Researcher: The target is thiamine diphosphokinase, with this sequence: MTAIGIIGNGPQNYPDFAPFKEEIDFWIAADRGALALLAHNIPIDLAVGDFDSITADEKEHVRLHAKQFEEYPAEKDETDLEIALLKALEKHPERLYLFGVTGGRLDHEMINIQLLHTITENGVHGMIVDQSNLVELYKPGEYTVESSALYTNISFIPFSPTIKGLTLTGFYYPLSDKTVTWGSTLCISNRLIRNIGTFSFAEGILLLIKSRDTIQR

The starting design is a 71-residue minibinder: MTLAEKLFEVIKKYAPEENLENVKEAIEYMAGDATSIEELEDVLEDFYENYLGQNGRTEEDYQEMLEELNQ

Predicted structure:
């Protein structure tokens, strides 16, 4: 299993799914996210949830088209997204994409971004993707960033009190061995000057957010 | 000397020495197609706001760079 996609119960601010359809081997839908997969003609390999946000007719439609359908009680300890994540991690993918998990209530969005840490702790490369953003979480190391016509803004956001040794090469606003603290804006809205840039750091937890301006004209 | 090289010569006095190769590459990319000093001023303003100012360069430093650029 190379890549798994999870589509959550959040707002319909999806990216163009076309590039992801070719890469993703297994699709999991959490609750209402199943309707989004159907609307985009994406096969549902697993649908999970209490399905309390859709009509009875919609639920029957999902049940008939999903390869596996797992219904859970509405009152449970885990969210539908957490259940979907556990099912995905059991398959040991190389990459895990989360869709439909941003753009709604801020508290849900913040918790969903924190799931990237859980994904990383399981040795999986996790990504949250929506219409305007691609979000990744990194632990200390050396990494590359590839250019994208879709997401030209690249922001490095401390997700720990400090980031030490932050080095950015191949960017408009390069850094060399910089200490960056929580709340700093030093590393937002950067851009690549090459097809591939590099970033590295020695200590901390870092969010990488690739974004585009959706209201820019 | 290109306009981008002129801009870099102004900026390099204010950028960290250990980062100069990377700054040069960035400036040459951002100003490579410049045809006027006014275009260089636009790049300098952007670079000050998003990098040099956040790395401890003052408004006075920025004004000095503008003056030097217009010589």
């Amino acid at each position: 299993m190379t890549a798994i996609g999870i589509i959550g119960n959040g707002p319909q601010n999806y990216p163009d799914f076309a590039p992801f359809k070719e890469e993703i081997d297994f699709w999991i839908a959490a609750d209402r996210g199943a309707l989004a997969l159907l609307a985009h003609n994406i096969p549902i390999d697993l649908a999970v949830g209490d399905f309390d946000s859709i009509t009875a007719d919609e639920k029957e439609h999902v049940r008939l088209h999903a390869k596996q359908f797992e219904e859970y009680p509405a009152e449970k300890d885990e969210t539908d997204l957490e259940i979907a994540l556990l099912k995905a991690l059991e398959k040991h993918p190389e990459r895990l994409y989360l869709f439909g998990v941003t753009g709604g209530r801020l508290d849900h969005e913040m918790i969903n971004i924190q799931l990237l840490h859980t994904i990383t702790e399981n040795g999986v490369h996790g990504m949250i993707v929506d219409q305007s953003n691609l979000v990744e979480l990194y632990k200390p190391g050396e990494y590359t960033v590839e250019s994208s016509a879709l997401y030209t803004n690249i922001s490095f956001i401390p997700f720990s009190p400090t980031i030490k040794g932050l080095t950015l090469t191949g960017f408009y606003y390069p850094l060399s061995d910089k200490t960056v603290t929580w709340g700093s804006t030093l590393c937002i809205s950067n851009r690549l000057i090459r097809n591939i840039g590099t970033f590295s750091f020695a200590e901390g937890i870092l969010l990488l957010i690739k974004s585009r301006d959706t209201i820019q004209r | 000397m290109t306009l981008a090289e002129k801009l870099f010569e102004v900026i390099k006095k204010y950028a960290p020495e250990e980062n100069l190769e990377n700054v040069k590459e960035a400036i040459e990319y951002m100003a490579g197609d410049a045809t006027s000093i006014e275009e260089l001023e636009d790049v300098l303003e952007d670079f000050y706001e998003n990098y040099l100012g956040q790395n401890g360069r003052t408004e006075e430093d920025y004004q000095e760079m503008l003056e030097e650029l217009n010589q």

How does it sit?

Modeller: Helices 2 and 3 of the binder lie against a site made mostly of loops. From helix 2, Ala26, Tyr29 and Met30 meet the target's Tyr172, Asn19 and Asn22 meet Pro174, and Glu25 reaches Ile193 and Arg194. From helix 3, Asp46, Phe47, Asn50 and Tyr51 gather around the target's Tyr173, while Gln54 and Asn55 reach Leu186 and Lys178, respectively. All structures here, and all verdicts on binding, come from computation rather than measurement.

Researcher: What does Asn19Asp do, in helix 2?

Modeller: It is predicted to strengthen binding. Asn19 rests on the target's Pro174 and hydrogen-bonds to its backbone, whereas aspartate bonds to Ser176. A carboxylate is a good acceptor for a serine hydroxyl, which may explain the gain. The edit joins the parent sequence, the best design so far, on which each new mutant is built.

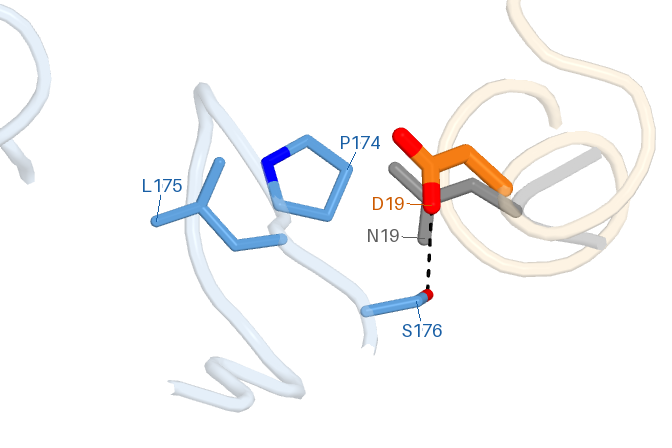
Asn19Asp beside Pro174, Leu175 and Ser176, with the old side chain gray, the new one orange and target residues blue. In every panel, a dashed line is a polar contact in that particular model; the text goes by what most predictions agree on, which may be fewer bonds.

Researcher: And Tyr29Phe, in the same helix?

Modeller: Predicted binding is about the same. Either ring lies against the target's Tyr172 and Ile193, so the hydroxyl appears to add little. The parent sequence keeps tyrosine.

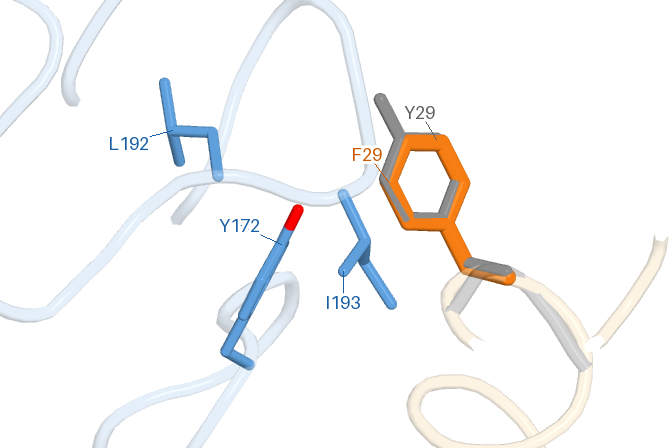
Tyr29Phe with the target's Tyr172, Leu192 and Ile193.

Researcher: What about Tyr51Phe, in helix 3?

Modeller: This mutant is predicted to weaken binding, so Tyr51 stays. Both rings touch the target's Tyr173 and Pro174, and the contacts don't explain the difference. One clue is that Tyr51 hydrogen-bonds to the Pro174 backbone in the starting design. Phenylalanine has no hydroxyl to offer, though that bond is not seen in the current parent sequence either.

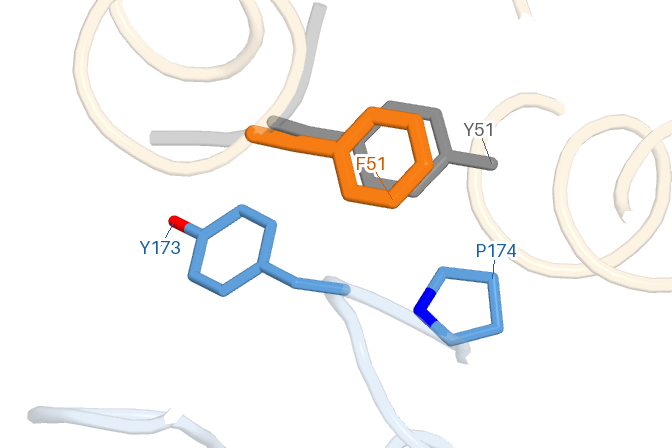
Tyr51Phe with the target's Tyr173 and Pro174.

Researcher: How does Asn55Gln fare, further along helix 3?

Modeller: The prediction is stronger binding, and the edit is carried forward. Glutamine keeps asparagine's hydrogen bond to the target's Lys178 and adds contact with Leu186. Its extra methylene probably lets it lie against the leucine while the amide still reaches the lysine.

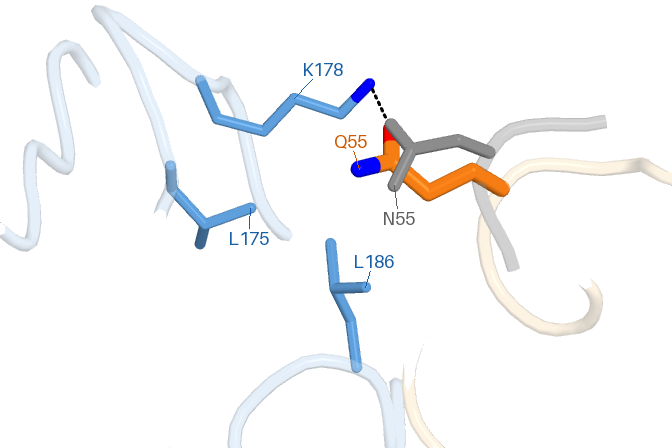
Asn55Gln with the target's Leu175, Lys178 and Leu186.

Researcher: What if Glu25Ala and Ala26Leu come together in helix 2?

Modeller: They are predicted to weaken binding greatly, and neither is kept. In the parent sequence, Glu25 touches the target's Ile193 and forms a salt bridge with Arg194, while Ala26 sits against Tyr172. The mutant cannot be placed reliably on the target, so its contacts are unknown. Lost charge or added bulk could be responsible, and this pair cannot separate them.

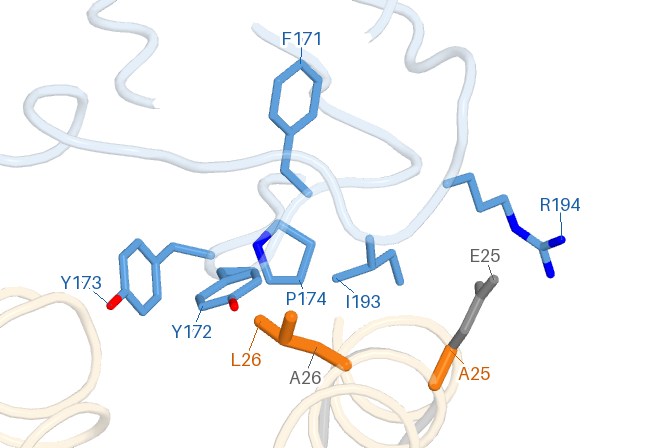
Glu25Ala and Ala26Leu laid onto the earlier design's pose, with the target's Phe171 through Pro174, Ile193 and Arg194.

Researcher: And Phe47Met with Tyr51Leu, both in helix 3?

Modeller: Much weaker binding is predicted, so both are dropped. The new side chains still touch the target's Tyr173, but position 51 loses Pro174. The binder's Gln55 also loses its bond to Lys178, while Gln54 gains one to the Leu186 backbone. Flat rings may fit this tyrosine and proline surface better than aliphatic chains, though neither edit can be blamed individually.

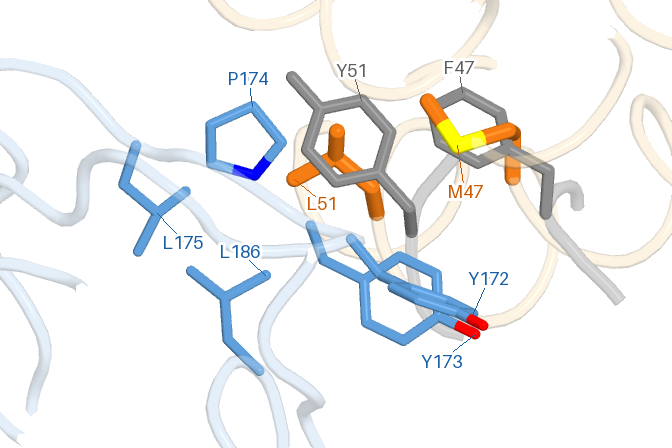
Phe47Met and Tyr51Leu with the target's Tyr172 through Leu175 and Leu186.

Researcher: What happens with Gln55Ile?

Modeller: It is predicted to weaken binding sharply, and Gln55 remains. Isoleucine cannot hydrogen-bond to the target's Lys178, and it only grazes Leu186. A hydrophobic residue might seem a natural partner for leucine, but this short, branched one apparently lacks glutamine's reach.

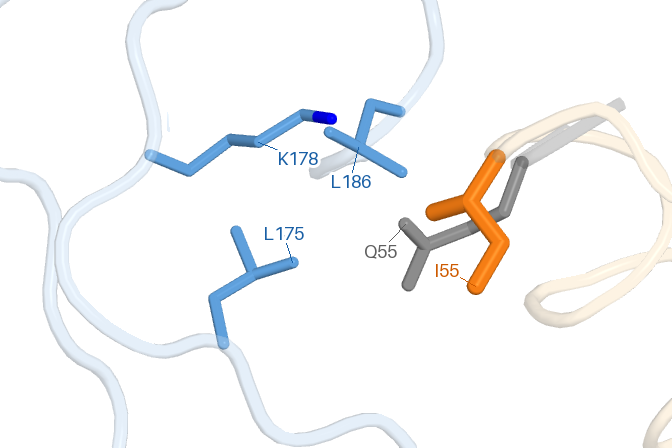
Gln55Ile with the target's Leu175, Lys178 and Leu186.

Researcher: Back in helix 2, what about Ala26Pro?

Modeller: Binding is predicted to weaken, so alanine stays. Proline keeps the contact with the target's Tyr172 and adds Pro174 and Ile193, and the binder's Asp19 gains a salt bridge with Lys178. Those gains don't account for the loss. Proline lacks the backbone NH that a helix uses for hydrogen bonding, so it may strain helix 2 or crowd a snug spot.

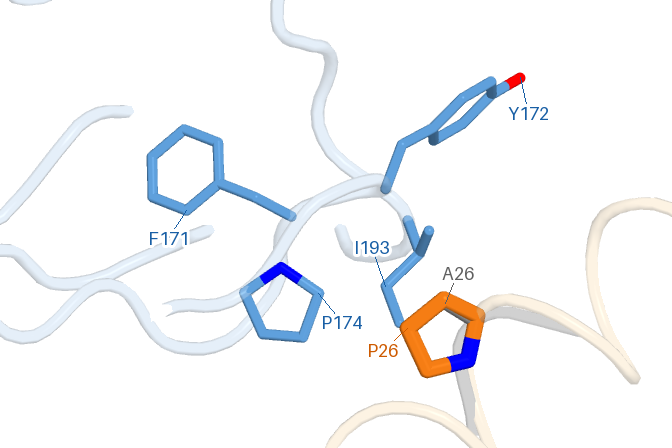
Ala26Pro with the target's Phe171, Tyr172, Pro174 and Ile193.

Researcher: And Ala26Leu by itself?

Modeller: This edit is predicted to weaken binding greatly and is discarded. Where alanine nestles against the target's Tyr172, leucine leaves the binder without a dependable placement. There is probably too little room for a larger side chain. This edit alone could account for the earlier result with Glu25Ala.

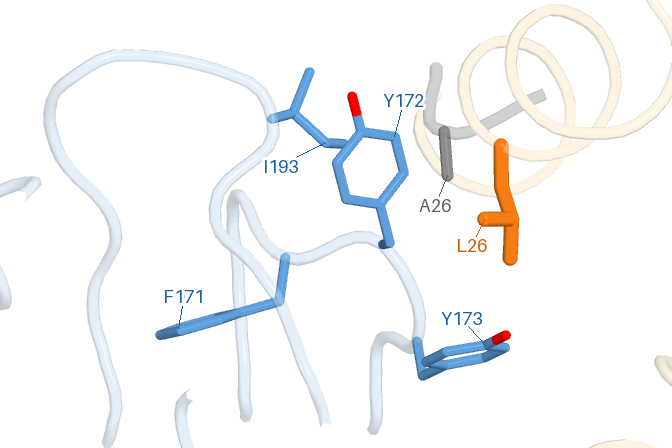
Ala26Leu with the target's Phe171, Tyr172, Tyr173 and Ile193.

Researcher: What does Gln54Trp do in helix 3?

Modeller: The mutant is predicted to weaken binding, and Gln54 is retained. In the parent sequence, glutamine hydrogen-bonds to the target's Thr185 and touches Leu186. Tryptophan lies against both but loses the bond, suggesting that a broad ring is a poor exchange for a flexible amide here.

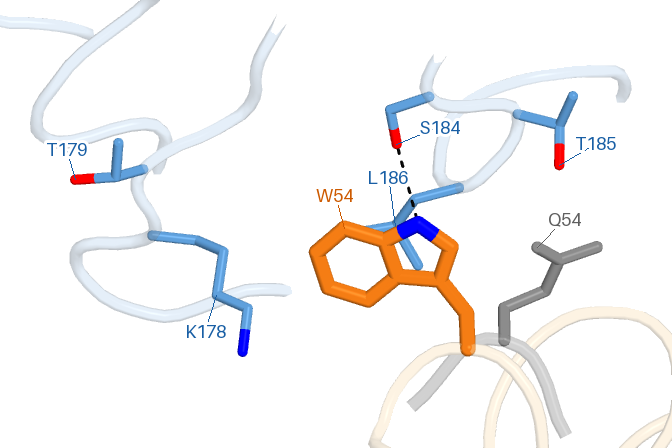
Gln54Trp with the target's Lys178, Thr179, Ser184, Thr185 and Leu186.

Researcher: How about Met30Ile in helix 2 together with Phe47Tyr in helix 3?

Modeller: The pair is predicted to strengthen binding, and both enter the parent sequence. Isoleucine touches the target's Tyr172, as methionine does. Tyr47 keeps the ring contact with Tyr173 and now also meets Tyr172, hydrogen-bonding to its backbone. Elsewhere, the binder's Ala26 gains contact with Ile193 and Gln54 with Thr185, while Asp46 loses its bond to Tyr173. A hydroxyl satisfying a loop backbone is a plausible benefit, but the credit belongs to the pair.

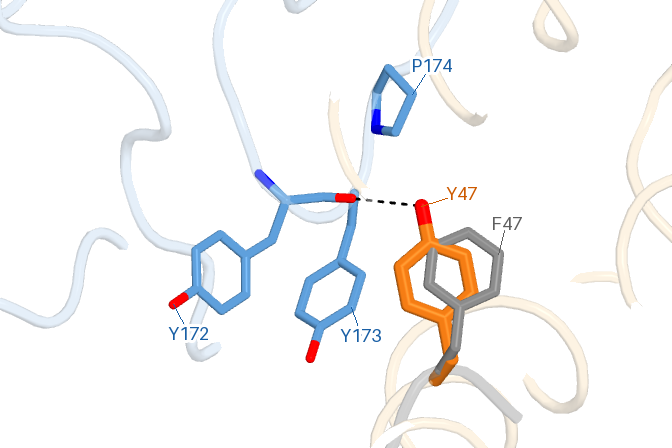
Phe47Tyr with the target's Tyr172, Tyr173 and Pro174.

Researcher: And Asp46Glu, next door in helix 3?

Modeller: No clear change in binding is predicted. Asp46 now only brushes the target's Tyr173, and the longer glutamate does no more. The position seems peripheral, and aspartate stays.

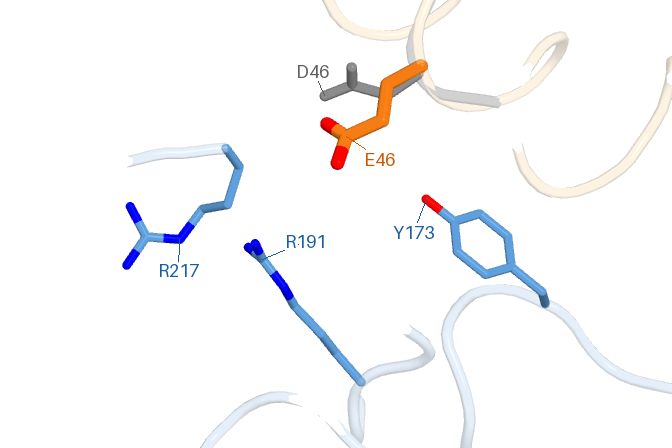
Asp46Glu with the target's Tyr173, Arg191 and Arg217.

Researcher: What if Asp19Asn and Ile30Met restore those starting residues?

Modeller: Together they are predicted to weaken binding, so Asp19 and Ile30 remain. Asp19 bonds to both the side chain and backbone of the target's Ser176. Asparagine gives up the backbone bond there and returns to Pro174, while Met30 still touches Tyr172. The binder's Asn22 gains bonds to the Gly170 and Phe171 backbones, but Glu18 loses contact with Ser176, and Asn50 and Gln54 lose their bonds to Tyr173 and Thr185. The result agrees with the earlier preference for aspartate over asparagine, without isolating position 30.

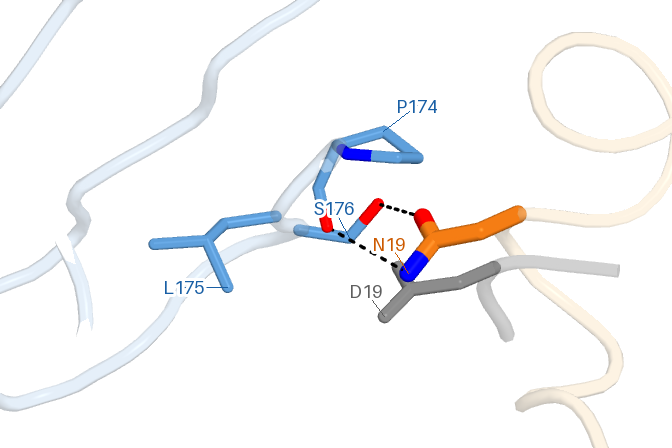
Asp19Asn with the target's Pro174, Leu175 and Ser176.

Researcher: How does Asn50Gly fare in helix 3?

Modeller: It leaves predicted binding about level and is not adopted. Asn50 lies against the target's Tyr173 and hydrogen-bonds to it, whereas glycine hardly reaches it. The binder's Gln54 gains a bond to the Leu186 backbone, which may compensate, or Asn50 may simply contribute little.

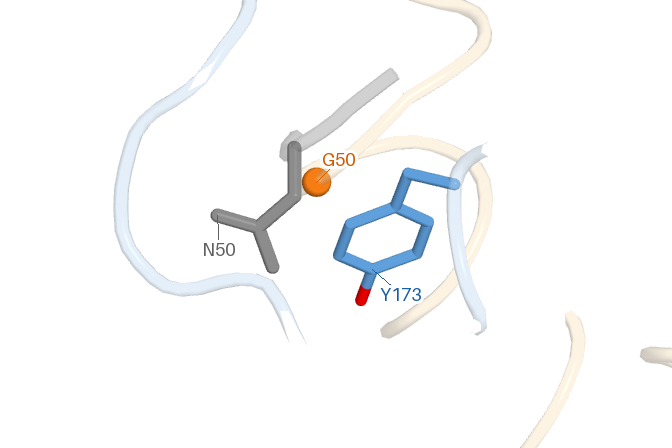
Asn50Gly with the target's Tyr173.

Researcher: And Glu25Gln in helix 2?

Modeller: Binding is predicted to hold roughly steady, and Glu25 stays. Neutral glutamine loses the salt bridge to the target's Arg194 and only skims that residue and Ile193. The binder's Ala26 loses Ile193 too. The salt bridge thus looks dispensable, perhaps because water competes for these charges.

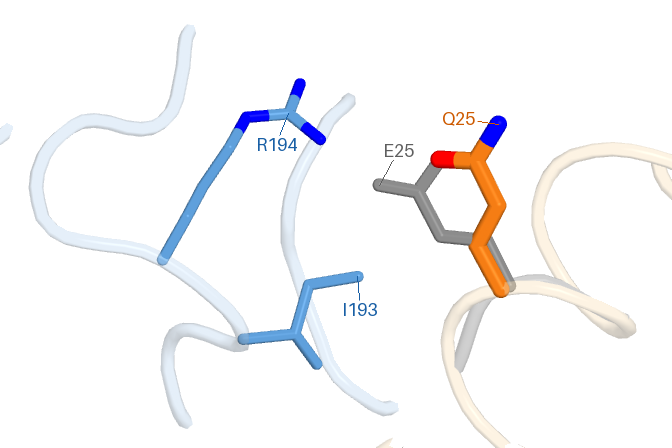
Glu25Gln with the target's Ile193 and Arg194.

Researcher: What about Val23Leu, in the same helix?

Modeller: The prediction is essentially unchanged binding, so valine is kept. Both side chains rest against the target's Pro174, and the binder's Glu18 gains a backbone hydrogen bond to Ser176. There seems to be room for the larger residue, but no evident reward.

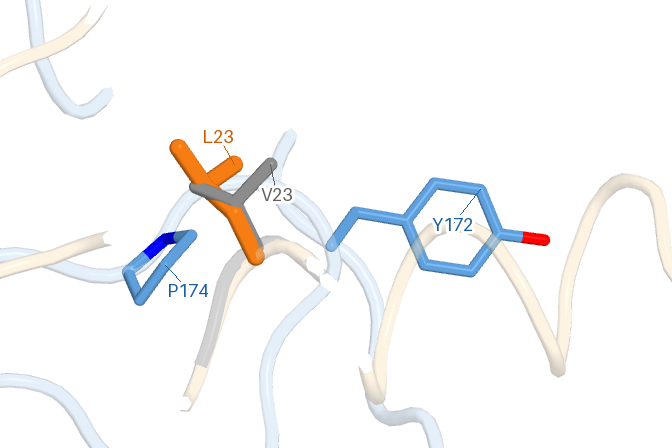
Val23Leu with the target's Tyr172 and Pro174.

Researcher: And Asp19Ile?

Modeller: It is predicted to preserve binding about as it is, and Asp19 stays. Isoleucine gives up the hydrogen bonds to the target's Ser176 and instead lies along Pro174, Leu175 and Ser176. The binder's Glu18 loses contact with Ser176, and Gln55 loses its bond to Lys178. Nonpolar contact can apparently offset these losses, so neither the charge at 19 nor the Lys178 bond looks indispensable.

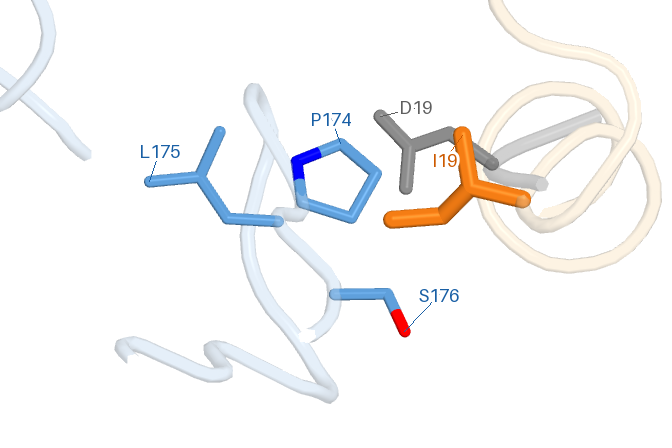
Asp19Ile with the target's Pro174, Leu175 and Ser176.

Researcher: Which design comes out best overall?

Modeller: The one carrying Asn19Asp, Met30Ile, Phe47Tyr and Asn55Gln. It is predicted to bind far more strongly than the start, with a confidently modelled interface. Its sequence is: MTLAEKLFEVIKKYAPEEDLENVKEAIEYIAGDATSIEELEDVLEDYYENYLGQQGRTEEDYQEMLEELNQ

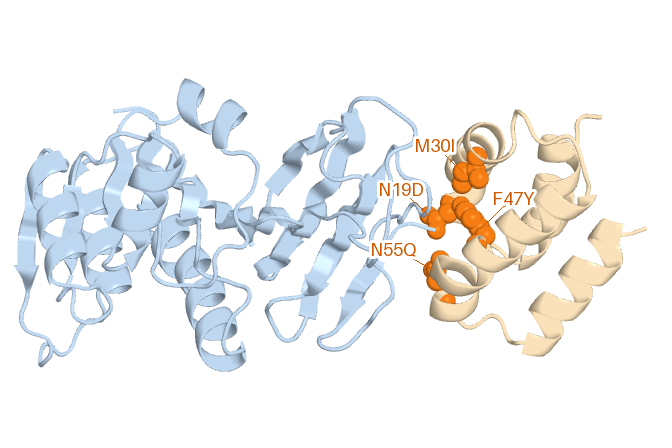
The whole final complex, with the target pale blue, the binder pale orange and side chains that differ from the start as orange spheres.

Researcher: So what does this target want from a binder?

Modeller: The predictions favor close coverage of the target's Tyr172, Tyr173 and Pro174. In helix 3, that means tyrosines at binder positions 47 and 51, whose rings cover the loop and whose hydroxyls bond to its backbone in the final model. Helix 2 supplies a small alanine at 26, an aromatic ring at 29 and isoleucine at 30, whose benefit is seen only together with Tyr47.

On the flanks, the predictions favor glutamines at 54 and 55, long enough to touch the target's Leu186 while bonding to Thr185 and Lys178. Position 19 suits aspartate bonding to Ser176, with isoleucine doing about as well. Positions 23, 25, 46 and 50 tolerate the single edits tried.

The edits to avoid, by these predictions, are leucine or proline at 26, phenylalanine at 51, aliphatic replacements for both rings at 47 and 51, tryptophan at 54 and isoleucine at 55.